# A minibinder against a Methylobacterium DUF1902 protein

The target is a DUF1902 domain-containing protein from Methylobacterium. Its binding site is mostly β-strand, with some adjoining loop, and faces the first two helices of a 71-residue binder.

Target sequence: MLKFQLRILHRRTTNGGMDTHSEWLTVRTTTEAVAQAEERISQVLAGQAGIGMLSDERDTLIWSVRHDLPKPTDLG

Starting binder: SKEEEEEIREYAHYVLEEYKGSSPETVLSAVKFIFHNEFGLTDEEVLELLIRILRKNNPPYFKKLLEYLGL

Structure prediction before any mutation:
Amino acid sequence: MLKFQLRILHRRTTNGGMDTHSEWLTVRTTTEAVAQAEERISQVLAGQAGIGMLSDERDTLIWSVRHDLPKPTDLG
Amino acid sequence: SKEEEEEIREYAHYVLEEYKGSSPETVLSAVKFIFHNEFGLTDEEVLELLIRILRKNNPPYFKKLLEYLGL
Repeated sequence: MLKFQLRILHRRTTNGGMDTHSEWLTVRTTTEAVAQAEERISQVLAGQAGIGMLSDERDTLIWSVRHDLPKPTDLG
Repeated sequence: SKEEEEEIREYAHYVLEEYKGSSPETVLSAVKFIFHNEFGLTDEEVLELLIRILRKNNPPYFKKLLEYLGL
């Protein structure tokens, strides 16, 4: 099993600023980690703005996504 | 755009807070990855962003970053 850390910066509409969220994912493959991260990011952000970040056990970032702004892939 | 520049600075503050306690190498690598991937910043633009924030907000850490870079 592989372990990844998912960090989510959540831009809240109340109180201003951002909340942070961090959790570990234990999966068989990196592809599974990205899929779980996308699902979890959608749940946490709930249609609000934010950035999700996925890093390996060495704290090397391997993937990120930004929500709530149009991106080429989000429109297509 | 001015809105995107403000958003970039806001995210940078929180990314740096999330990575506090990490080495300059780890922080630089993370910030380069995120801001290149999500906002298209060059390495030079990322470095300028970090210098601006850390010089003001965390001078001891800013000094460590300069030492890491050999400056």

All structures here are predicted, and every binding outcome is computed from them rather than measured. Mutations always refer to the binder. Each mutant is made from, and compared with, the incumbent, the best design so far.

## Helix 1 and target R7

Does the E4F+V15P+Y19E mutant retain less affinity than the incumbent, the starting design?

Prediction: Yes, far less. All three positions lie in helix 1, where E4 has no steady target contact, V15 grazes target L9, and Y19 hydrogen-bonds to target R7. The mutant has no reliable docked structure. Proline may disrupt the helix, but no single mutation can be blamed.

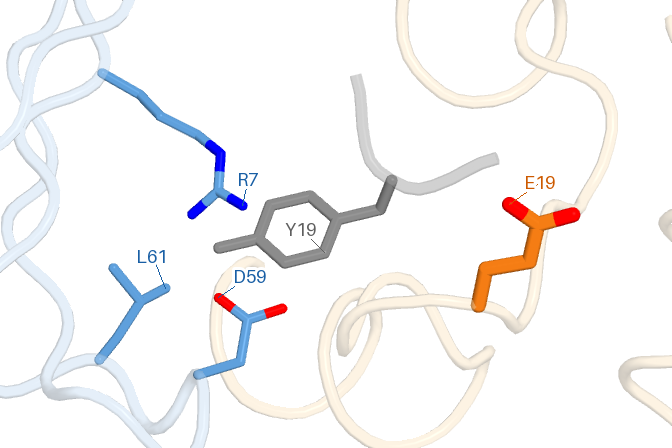
Y19E near target R7, D59 and L61, with the mutant overlaid on the earlier pose (old side chain gray, new orange, target residues blue). Dashes in these pictures mark polar contacts in a single prediction; the text follows the consensus of the predictions, so the two can differ.

What consequence does Y19F have for target engagement?

Prediction: Probably stronger engagement. Removing the hydroxyl costs the hydrogen bond to target R7, but the ring now rests against target R7, D59 and L61. Binder A30 also reaches target L61, while binder Y14 loses a hydrogen bond to the target M18 backbone. The added packing seems to outweigh these losses, and Y19F joins the incumbent.

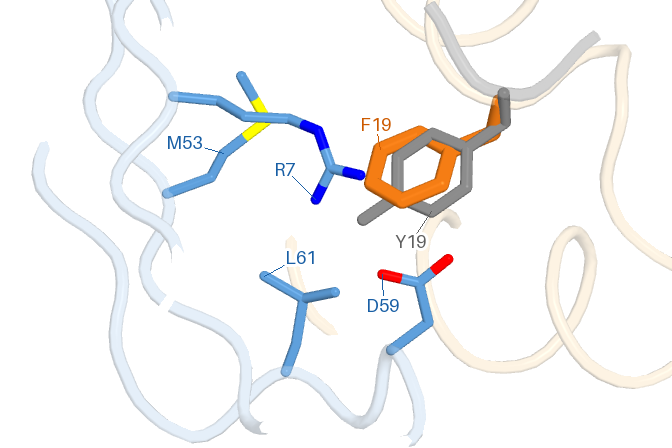
Y19F beside target R7, M53, D59 and L61.

## The two helices along the target strands

Is N37Y likely to make the binder stickier?

Prediction: No, likely far less sticky. In helix 2, N37 hydrogen-bonds to both the side chain and backbone of target S64. Tyrosine only brushes that serine, and a new contact there from binder F33 does not compensate. A compact amide probably fits this strand better than a long ring.

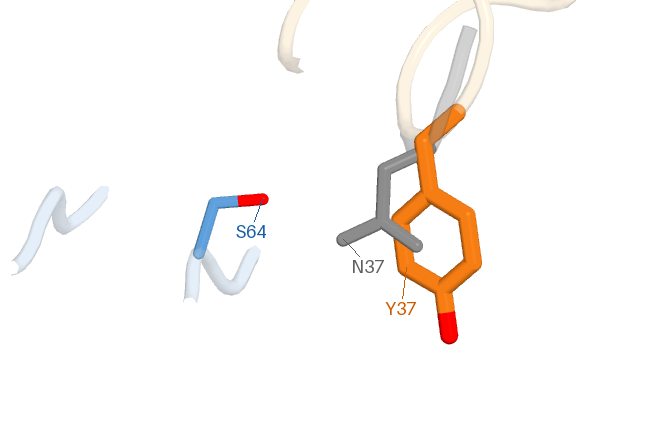
N37Y beside target S64.

Does V15D compromise recognition of the target?

Prediction: Yes, severely. V15 lightly touches target L9 and M53, whereas with aspartate the complex cannot be modelled confidently. Burying a charge beside these nonpolar side chains is a plausible cause.

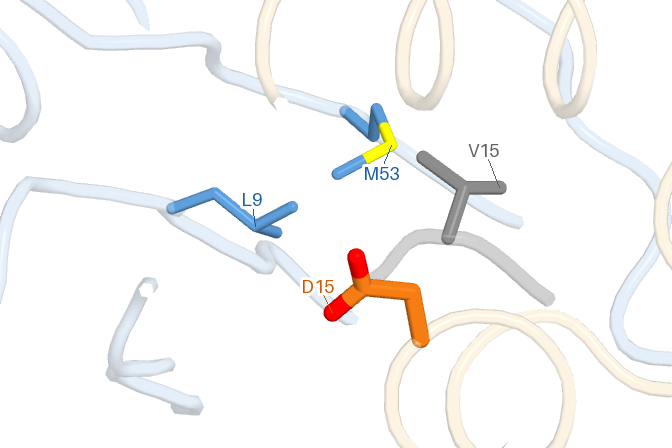
V15D near target L9 and M53.

Will E38H let the binder engage the target more strongly?

Prediction: Yes, more strongly. Like glutamate, this helix 2 histidine lies against target S64, V65 and R66, hydrogen-bonds to S64, and bonds to R66 through its own backbone. It gives up the side-chain bonds to the V65 and R66 backbone. Among other gains and losses, binder E7 forms a salt bridge with target R66. The ring may suit this surface better, though the contacts leave the cause uncertain. E38H is carried forward.

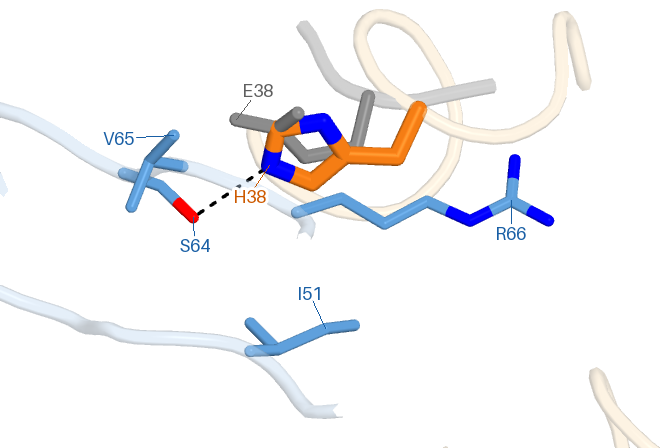
E38H with target I51, S64, V65 and R66.

## The loop and the middle of the interface

Does the S22G mutant retain less affinity than the incumbent?

Prediction: Yes, it retains less. S22, in the loop between helices 1 and 2, hydrogen-bonds to target D59. Glycine makes no lasting contact, and binder F33 slips off target S64. Losing the hydroxyl probably removes a useful anchor, and glycine may also loosen the loop.

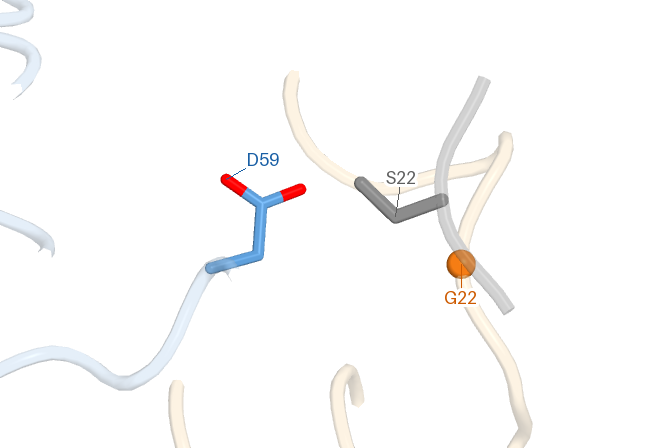
S22G near target D59.

How would V15L affect target engagement?

Prediction: Probably weaker engagement. Leucine presses against target L9 and M53, which valine only skims, but binder F19 loses contact with target D59. The larger side chain may disturb how its neighbours sit.

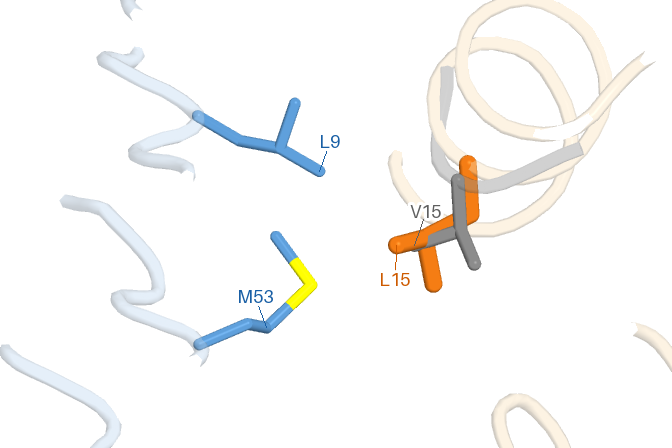
V15L beside target L9 and M53.

Is V31A+F33Q+E48R likely to make the binder stickier?

Prediction: Yes, likely stickier. Position 31 in helix 2 and position 48 in helix 3 have no steady target contact before or after. F33 lies against target L61, W63 and S64, while glutamine keeps only L61. These contacts do not explain the gain, and no mutation can take individual credit. All three enter the incumbent.

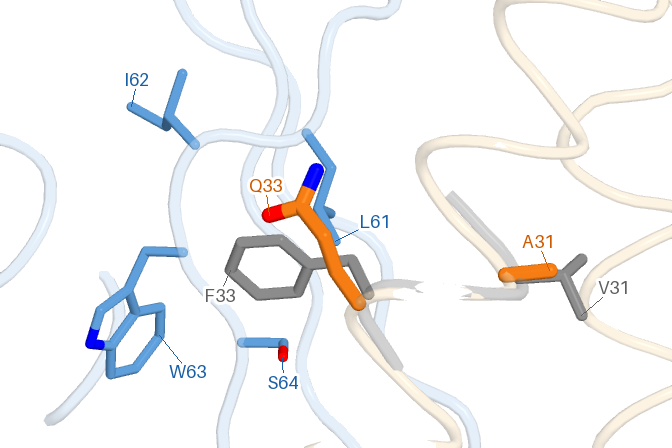
F33Q and V31A, shown with target L61, I62, W63 and S64.

Does F19H compromise recognition of the target?

Prediction: No, recognition is about the same. Histidine keeps the packing against target R7 and adds a hydrogen bond to it, but leaves target D59. Binder E18 loses its salt bridge with R7, while binder Q33 and I34 gain contacts. These changes seem to cancel, suggesting that either ring can lie against the arginine. The incumbent keeps F19.

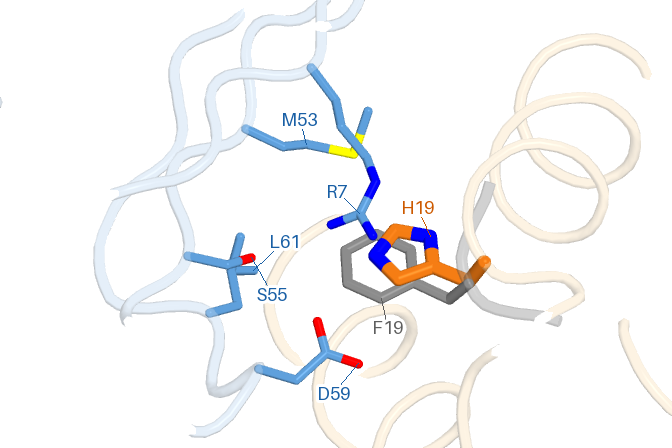
F19H with target R7, M53, S55, D59 and L61.

Will V15L, made on the present incumbent, let the binder engage the target more strongly?

Prediction: No, less strongly. This time leucine touches target L9 and M53 as lightly as valine does. Binder I34 gains packing with target I51, but binder H38 loses its packing with target S64. Again, extra bulk may shift the surrounding interface unfavorably.

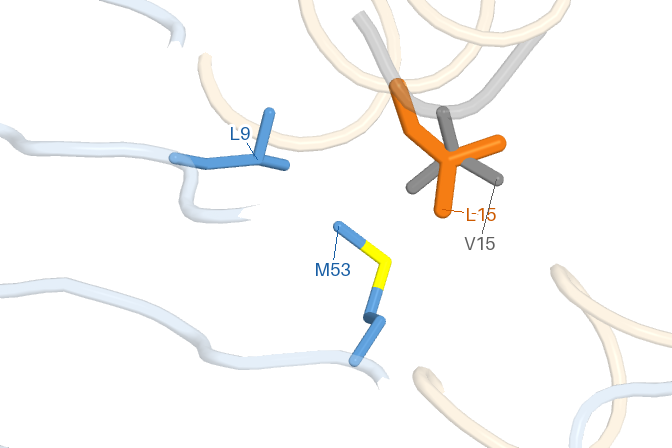
V15L with target L9 and M53.

## The target arginines and the nonpolar patch

Does the E18Q mutant retain less affinity than the incumbent?

Prediction: No, it retains about the same. This helix 1 glutamate forms a salt bridge with target R7. Glutamine loses that bridge, keeps the packing and backbone hydrogen bond to R7, and adds contact with target T20. The charge appears dispensable, but E18 stays.

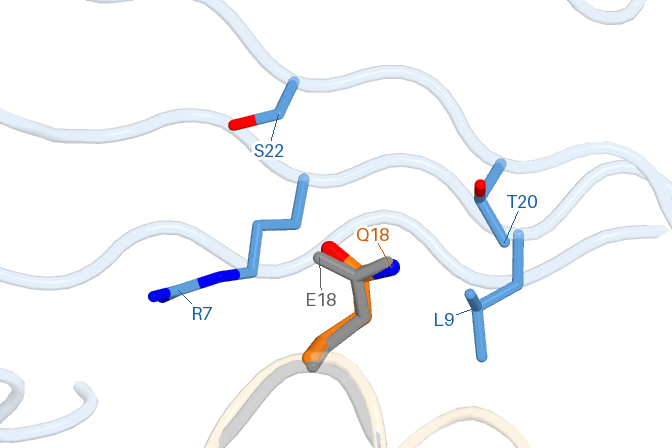
E18Q with target R7, L9, T20 and S22.

What does E7W do to target engagement?

Prediction: Probably much weaker engagement. E7, early in helix 1, forms salt bridges with target R11 and R66, although it sits near the like charge of target D68. Tryptophan keeps only the packing against R11. Binder E4 takes over the bridge to R66, and binder Y14 regains its bond to the target M18 backbone. Either lost charge or added bulk could be responsible, and this mutant cannot separate them.

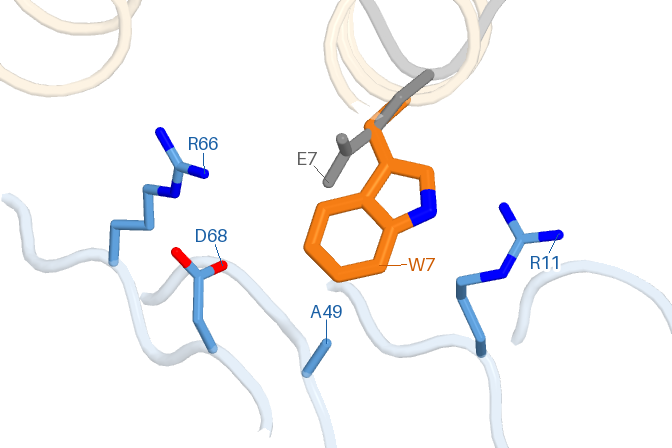
E7W with target R11, A49, R66 and D68.

Is Y14F+V15A+S22A likely to make the binder stickier?

Prediction: No, likely less sticky. Phenylalanine at 14 keeps tyrosine's contacts with target M18 and T20 but loses L9. Alanine at 15, like valine, scarcely meets target L9 and M53. Alanine at 22 still touches target D59 but cannot make serine's hydrogen bond. That loss echoes S22G, though any of the three mutations may contribute.

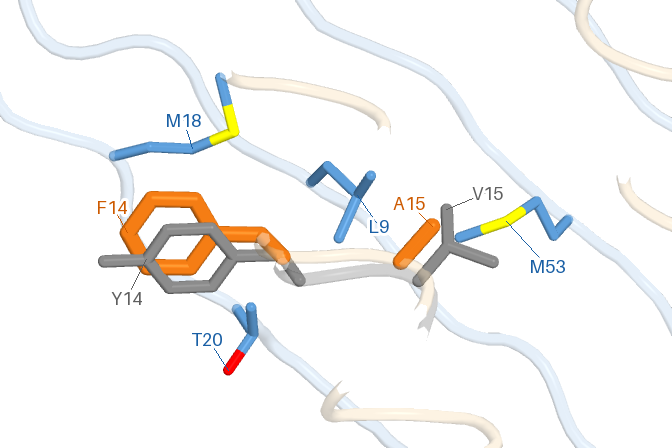
Y14F and V15A with target L9, M18, T20 and M53.

Does I34E compromise recognition of the target?

Prediction: Yes, severely. I34, in helix 2, nestles against target M53 and L61, and the glutamate mutant yields no trustworthy pose. A carboxylate probably gives up its water here without finding a polar partner.

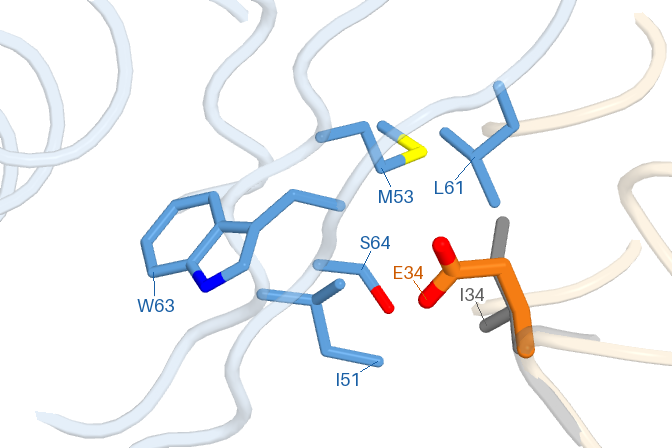
I34E overlaid on the earlier pose, with target I51, M53, L61, W63 and S64.

Will Y11R let the binder engage the target more strongly?

Prediction: No, far less strongly. From helix 1, Y11 contacts target L9, R11, M18, G50 and I51, and hydrogen-bonds to the G50 backbone. With arginine, the binder's placement becomes uncertain. A flexible, charged chain probably fills the ring's space poorly and may repel target R11.

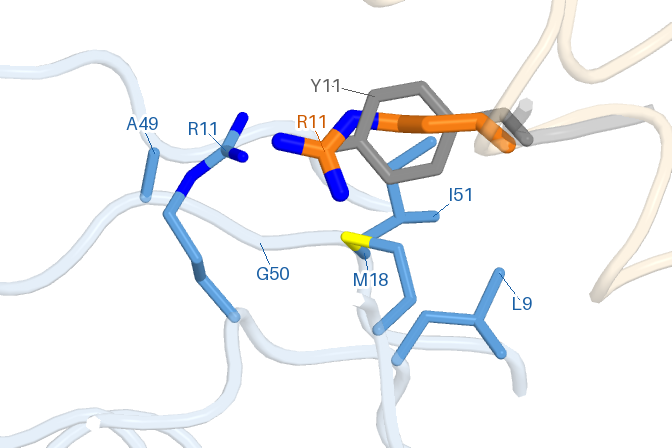
Y11R with target L9, R11, M18, A49, G50 and I51.

Does the E7A mutant retain less affinity than the incumbent?

Prediction: No, it retains about the same. Alanine gives up both salt bridges and only grazes target R11, while binder E4 again pairs with target R66. Since E7W loses the same bridges and fares far worse, tryptophan's bulk is the likelier problem. The incumbent keeps E7.

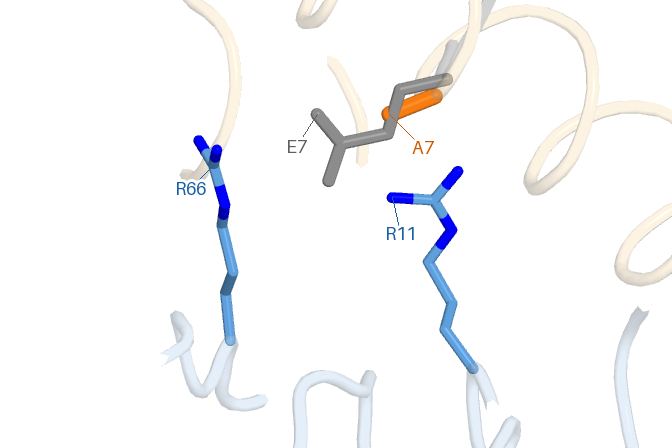
E7A near target R11 and R66.

## The whole interface

The best design carries Y19F+V31A+F33Q+E38H+E48R. Its interface is modelled with confidence, and it is predicted to bind far better than the start.

Final binder: SKEEEEEIREYAHYVLEEFKGSSPETVLSAAKQIFHNHFGLTDEEVLRLLIRILRKNNPPYFKKLLEYLGL

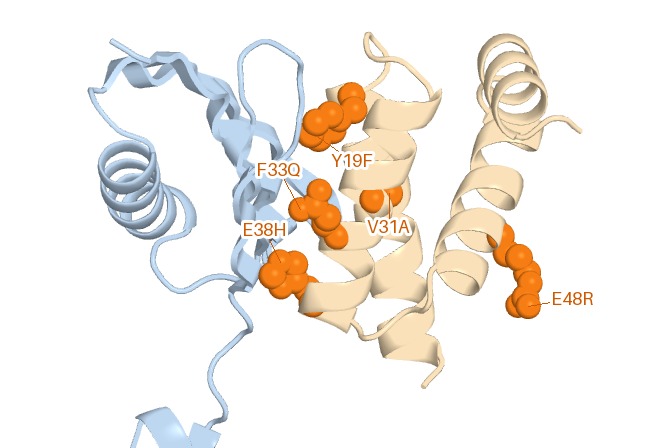
The final complex, with the target pale blue, the binder pale orange, and side chains that differ from the start as orange spheres.

## What this target wants

The predictions favor a largely nonpolar center: binder Y11 against target L9, M18 and I51, binder I34 against target M53 and L61, and a modest valine at 15. Binder Y14 and F39 add aromatic packing, though neither is tested alone.

Around that center, they favor phenylalanine or histidine at 19 against target R7, serine at 22 to hydrogen-bond with target D59, and asparagine at 37 with histidine at 38 along target S64 to R66. The salt bridges from binder E7 and E18 each appear expendable.

The choices to avoid, by these predictions, are aspartate or leucine at 15, glutamate at 34, arginine at 11, glycine at 22, and large rings at 7 or 37.